Scientist: An arginine on a helix sits in the middle of our site, on a nucleic acid-binding protein from Actinomycetes. The binder is a nanobody.

The target sequence is: MTRFVIGADVAFRLAAERSAVDAGHQLVAPTLLRSQLLTQLYQAVRRGELTKKEADGRLDYVRSLRIRLLGDRVLQAVAWRIADQLGWPDTYDAEYVALTQLQADAFVTLDTALADAVRDLVTVAPYDALS

The starting nanobody is: QVQLVESGGGLVQAGGSLRLSCAASGFTFSIVLTWWYRQAPGKEREWVAAILEEEGRSWYADSVKGRFTISRDNAKNTVYLQMNSLKPEDTAVYYCNVLVEDDDDDAADYWGQGTQVTVSA

This is the structural model for those sequences.
Amino acid sequence: MTRFVIGADVAFRLAAERSAVDAGHQLVAPTLLRSQLLTQLYQAVRRGELTKKEADGRLDYVRSLRIRLLGDRVLQAVAWRIADQLGWPDTYDAEYVALTQLQADAFVTLDTALADAVRDLVTVAPYDALS
Amino acid sequence: QVQLVESGGGLVQAGGSLRLSCAASGFTFSIVLTWWYRQAPGKEREWVAAILEEEGRSWYADSVKGRFTISRDNAKNTVYLQMNSLKPEDTAVYYCNVLVEDDDDDAADYWGQGTQVTVSA
Repeated sequence: MTRFVIGADVAFRLAAERSAVDAGHQLVAPTLLRSQLLTQLYQAVRRGELTKKEADGRLDYVRSLRIRLLGDRVLQAVAWRIADQLGWPDTYDAEYVALTQLQADAFVTLDTALADAVRDLVTVAPYDALS
Repeated sequence: QVQLVESGGGLVQAGGSLRLSCAASGFTFSIVLTWWYRQAPGKEREWVAAILEEEGRSWYADSVKGRFTISRDNAKNTVYLQMNSLKPEDTAVYYCNVLVEDDDDDAADYWGQGTQVTVSA
């Protein structure tokens, strides 16, 4: 069993494509994922890229992935440390990186700048590792 | 009383080795992660290596990969940093830091006082 932390961009892409995740994998994310995905879908509806019905369907798909969500004080402490070490202006990306250190084997993100910035702190895997 | 005590620092010639120790005592809660940091004069503190207590997974800053190894001895409640092929740019005060999780999933971290490592050319 391989444990992956997925970024909000990855969750959005999985929902858009209805891509299957290998049954031998476990998906993990910060509770922040819920808010980030919701606002990205809302914005897509506002831009006319999706209907509300389509956004609801994508939310249902992400729910079906049974992503384990975490948001405890340990995650917060590690995320703060990572953001501070990297000189980041906020802790959002650091939550995903921290959770990877604490609970997962690799981090999956579509953001190549983020992947490069954190390769000393976590193992980064490509999107297609999920299948 | 909770204590972290670093030791093993000293003066060494370039190419030499040192082993730093971070001995933890007085903790009643589980240590989740241990970090080694270093700070050279006039520079910001930077992380060096980390070890996850339960699984023993470790990570290294790019500048020390292949030369430094972090490890732990659970019986002694001690984390080690083995530093090989030392360079003058490794000269710094080295600090250990532990993250502890208590019974309520609260987190606290503790720092040692630091140990000086000096690598002469």

Colleague: That is target R81, numbering each chain sequentially rather than by an antibody scheme. The binder's W35, Y37, N97 and D109 surround it. All structures and binding effects here are computed, not measured. Each candidate is compared with the template, the best design so far.

Scientist: What does D105Y do in the binder's CDR3?

Colleague: Predicted binding is reduced. The aspartate only grazes target R73, and the tyrosine candidate cannot be placed reliably, so contacts don't explain the loss.

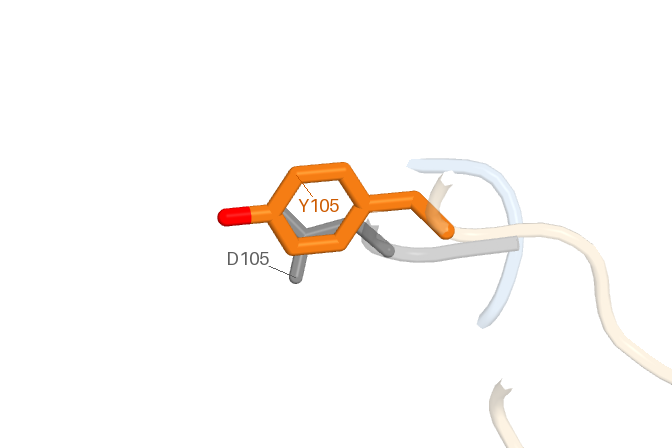
D105Y, with the old side chain gray and the new one orange; target residues, blue in other close-ups, are too distant to appear. Each close-up shows one of several predicted models, with close polar atoms joined by dashes; the text goes by what most predictions agree on, which may be fewer bonds.

Scientist: And A107D/D109E, in the same loop?

Colleague: These edits reduce predicted binding. A107 rests against target R73 and V74, while D109 forms a salt bridge with target R81. The new arrangement is uncertain. A charge beside valine may be costly, or the longer glutamate may fit poorly.

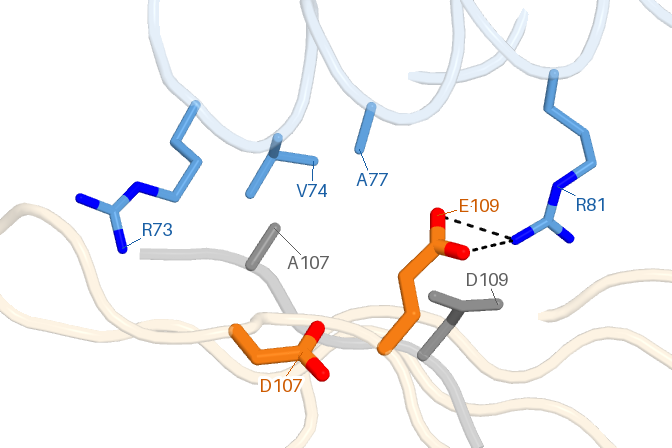
A107D/D109E with target R73, V74, A77 and R81.

Scientist: What about L33F/D105P, spanning CDR1 and CDR3?

Colleague: Predicted binding is reduced, with no dependable model of the complex. L33 lightly brushes target V78 and L102. Phenylalanine might crowd that spot, or proline might distort the loop near target R73.

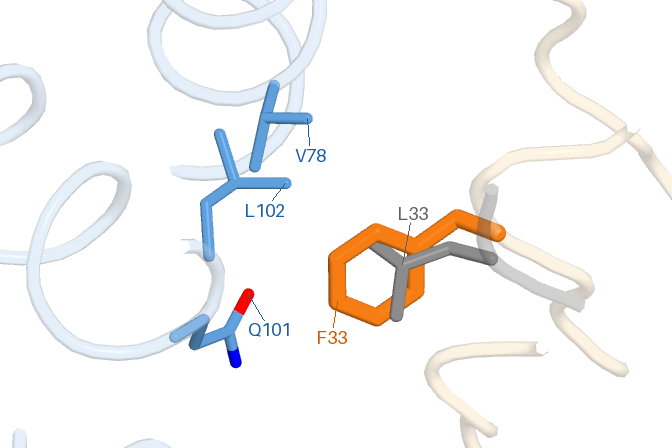
L33F with target V78, Q101 and L102.

Scientist: How does D105W fare alone?

Colleague: It reduces predicted binding and leaves the docking unresolved. As with tyrosine, an aromatic ring replaces an acid near target R73, so the negative charge may matter despite little direct contact.

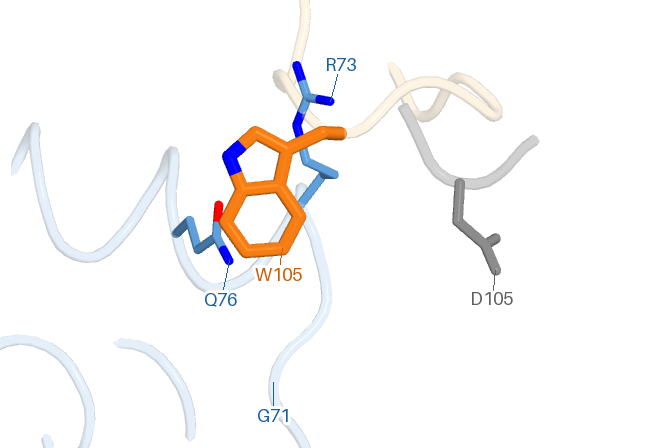
D105W overlaid on the template's pose, with target G71, R73 and Q76.

Scientist: What happens with N97S/A107V in CDR3?

Colleague: Predicted binding is greatly improved, and this becomes the template. Serine keeps asparagine's hydrogen bond to target R81, and valine, like alanine, lies against target R73 and V74. Valine may fill that space better, and serine may suit the arginine's position. Like charges also move apart: binder R57 from target R3, and binder E101 from target D72. Neither edit can be credited alone.

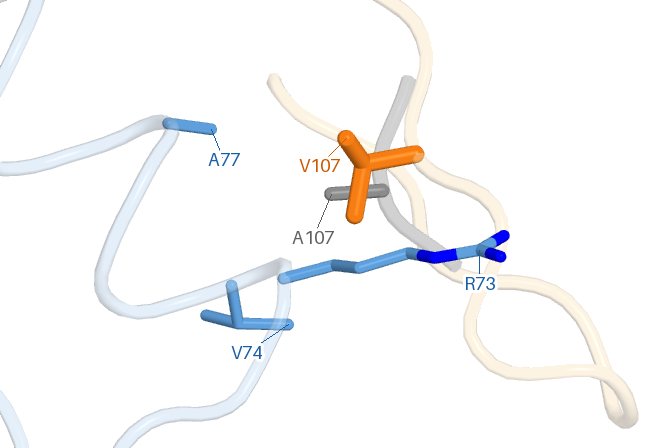
A107V with target R73, V74 and A77.

Scientist: And D109W, further along the loop?

Colleague: It improves predicted binding and is carried forward. The salt bridge to target R81 goes, but tryptophan lies against target V78 and R81 and hydrogen-bonds to the backbone of target A77. A broad ring covering valine and arginine plausibly outweighs the charge pair. Binder W35 and W59 also gain contact with target I82 and V122, respectively, while binder E101 leaves target V74.

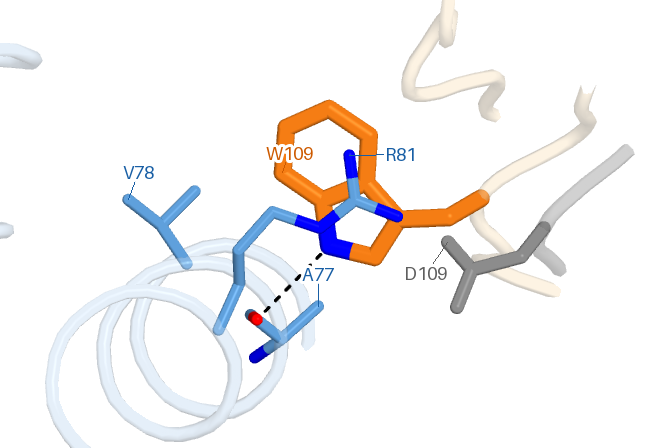
D109W with target A77, V78 and R81.

Scientist: What does S97N/D105G give?

Colleague: Greatly reduced predicted binding. Residue 97 still hydrogen-bonds to target R81, and the backbone at 105 bonds to target R73 as it does in the template, so the contacts offer no explanation. Asparagine may fit less well, or glycine may loosen the loop.

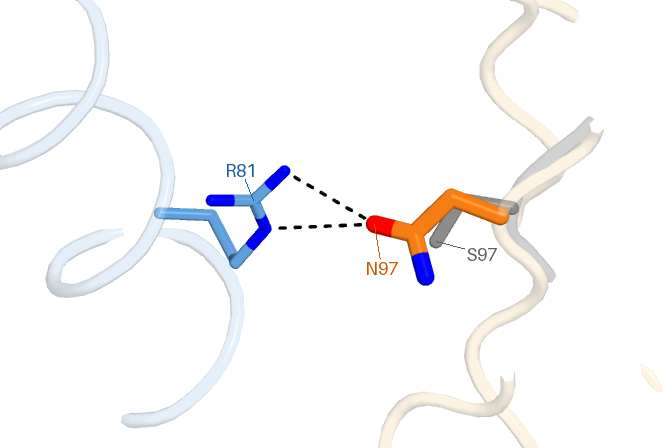
S97N with target R81.

Scientist: How about L33I/R57N, in CDR1 and CDR2?

Colleague: Predicted binding is reduced. In this template, L33 sits against target V78 and Q101, which isoleucine hardly reaches. R57, though near the positive target R3, hydrogen-bonds to the backbone of target Q101 and A104, whereas the shorter asparagine finds no lasting partner. Binder Y37 also loses a hydrogen bond to target Q85. Some new contacts elsewhere apparently don't compensate.

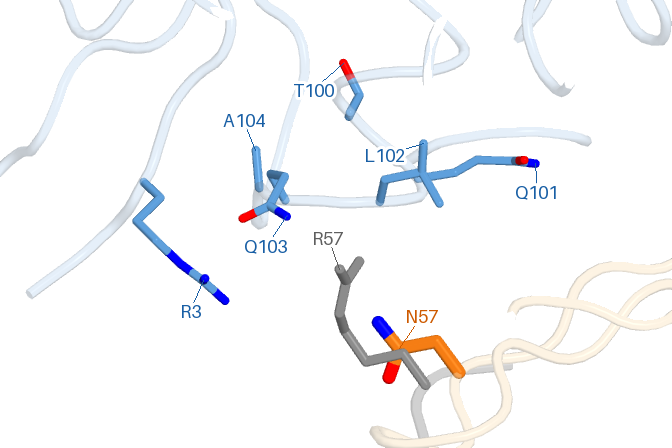
R57N with target R3, Q101, L102 and A104.

Scientist: And E55T/W109D, in CDR2 and CDR3?

Colleague: That pair reduces predicted binding. Threonine loses E55's salt bridge to target R3. Aspartate regains the bridge to target R81 but gives up tryptophan's hold on target A77 and V78, and the added W35 and W59 contacts vanish. Undoing a favorable edit at 109 is the likelier cause.

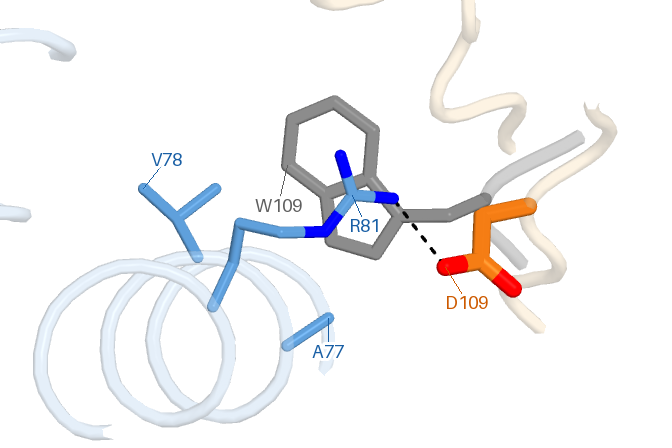
W109D with target A77, V78 and R81.

Scientist: What comes of L99R/D105F in CDR3?

Colleague: Predicted binding is sharply reduced, and no trustworthy placement emerges. L99 skims target V74, A77 and V78, a nonpolar patch that probably suits arginine poorly. Phenylalanine also puts another aromatic at 105, so either edit could be responsible.

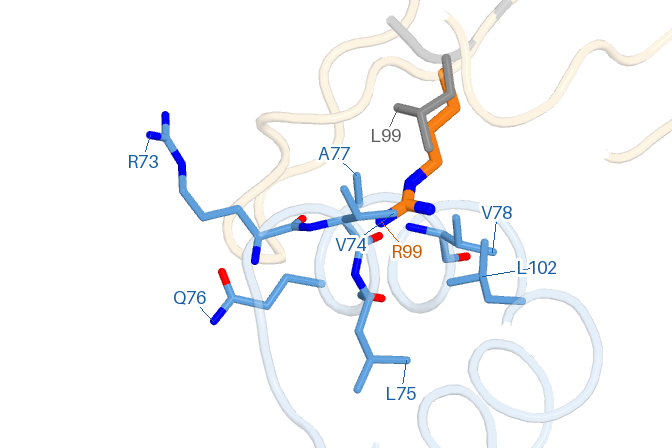
L99R overlaid on the template's pose, with target R73, V74, A77 and V78.

Scientist: And R57L/D105L?

Colleague: This candidate has greatly reduced predicted binding, and its contacts are uncertain. Leucine's side chain cannot reproduce R57's hydrogen bonds to the target backbone, and at 105 it removes an acid near target R73. Both losses may contribute.

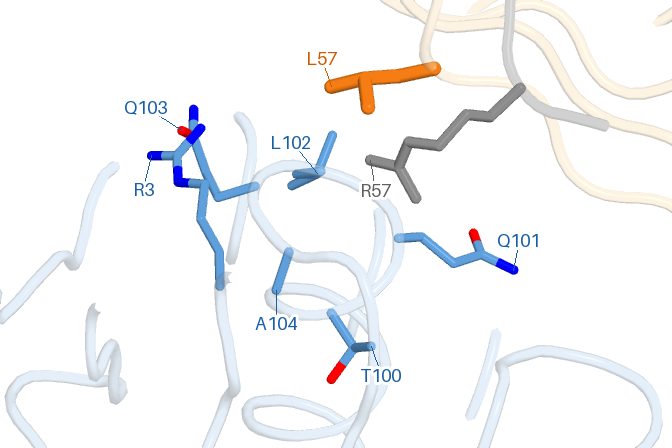
R57L with target R3, Q101, L102 and A104.

Scientist: What about L52N/E55S in CDR2?

Colleague: Predicted binding is improved, making this the template. L52 leans on target L102, whereas asparagine hydrogen-bonds to the backbone of target Q101 and L102. Serine gives up the salt bridge to target R3. Binder W35 now meets target Q101, and binder R57 trades its bond to that residue's backbone for a salt bridge with the target's own D105. An amide plausibly suits this accessible backbone, though the edits aren't separated.

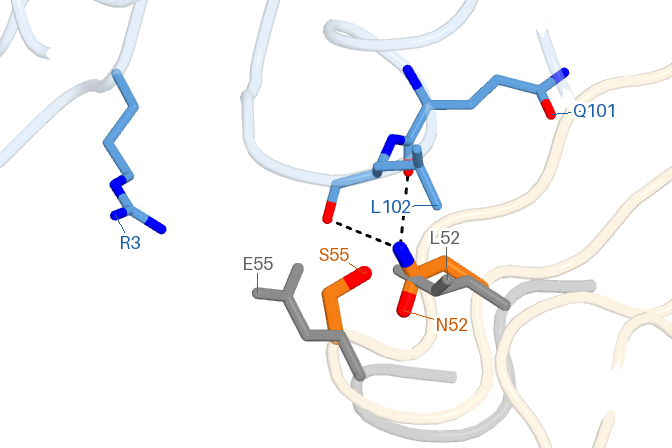
L52N/E55S with target R3, Q101 and L102.

Scientist: How does L99W/W109S do?

Colleague: It greatly reduces predicted binding, leaving no reliable pose. Serine is probably too small to cover target V78 and R81 as W109 does, and tryptophan may be too bulky where L99 approaches the helix.

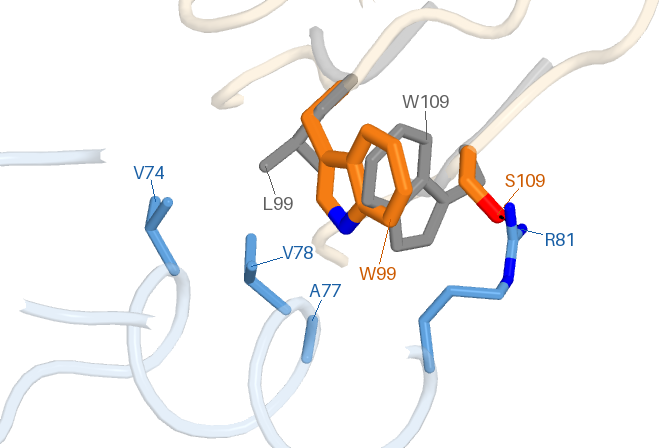
L99W/W109S with target V74, A77, V78 and R81.

Scientist: And L99Y/D104Q, also in CDR3?

Colleague: Again predicted binding is greatly reduced, with the complex unresolved. D104 has no stable target partner, which points toward tyrosine crowding target V74, A77 and V78, though losing the acid could matter too.

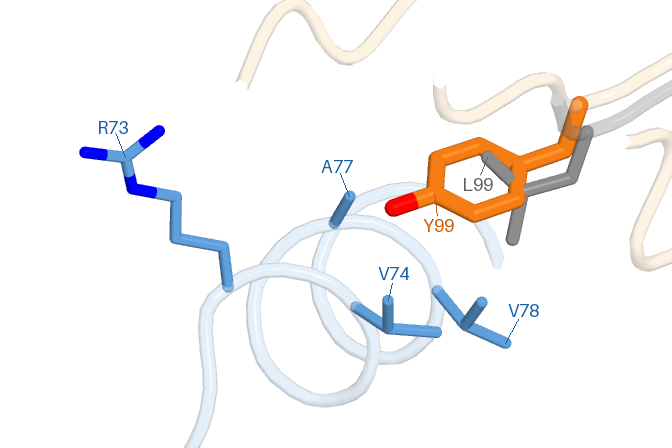
L99Y with target R73, V74, A77 and V78.

Scientist: What does L33P/D106Y do?

Colleague: Predicted binding is strongly reduced, and the new contacts can't be assigned. In the template, L33 nestles against target V78 and L102, and D106 pairs with target R73. Tyrosine cannot form that salt bridge, and proline may deform CDR1.

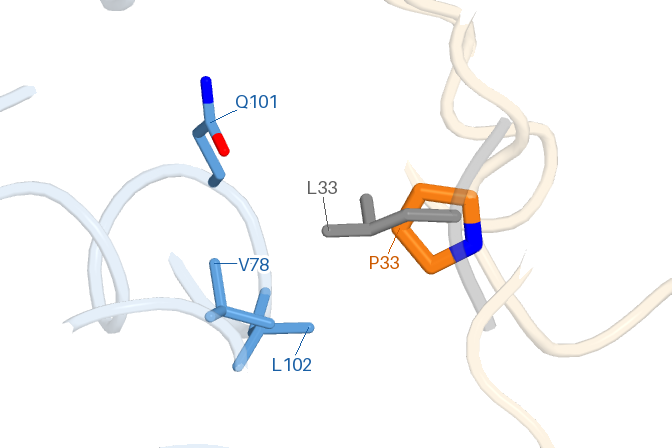
L33P with target V78, Q101 and L102.

Scientist: Which design comes out best overall?

Colleague: The one carrying L52N/E55S/N97S/A107V/D109W. Its predicted binding is greatly improved over the start, and its interface is modelled with confidence.

Its sequence is: QVQLVESGGGLVQAGGSLRLSCAASGFTFSIVLTWWYRQAPGKEREWVAAINEESGRSWYADSVKGRFTISRDNAKNTVYLQMNSLKPEDTAVYYCSVLVEDDDDDVAWYWGQGTQVTVSA

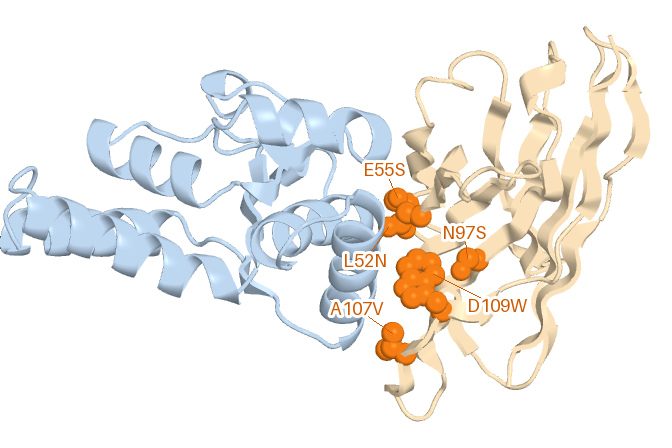
The final complex, with the target pale blue, the binder pale orange and side chains that differ from the start as orange spheres.

Scientist: So what does this target want from a binder?

Colleague: The predictions favor aromatic rings around target R81, from binder W35, W109 and W111, with a hydrogen bond from the small S97. W109 has the clearest support, since its edit is assessed alone. Modest aliphatic side chains at binder 33, 99 and 107 suit the patch around target V74 and V78, while binder Y37, W47 and W59 cover the surface around target Q85 and L121.

At the polar edges, the predictions favor an amide at binder 52 facing the target backbone, along with complementary charges: binder R57 with target D105, binder K65 with target D120, and binder D106 with target R73. The bridge from binder E55 appears dispensable.

They disfavor aromatics at binder 105 and giving up W109. On the weaker evidence of paired edits, they also argue against bulky or charged residues at 99, an acid at 107, and replacing L33, R57 or D106.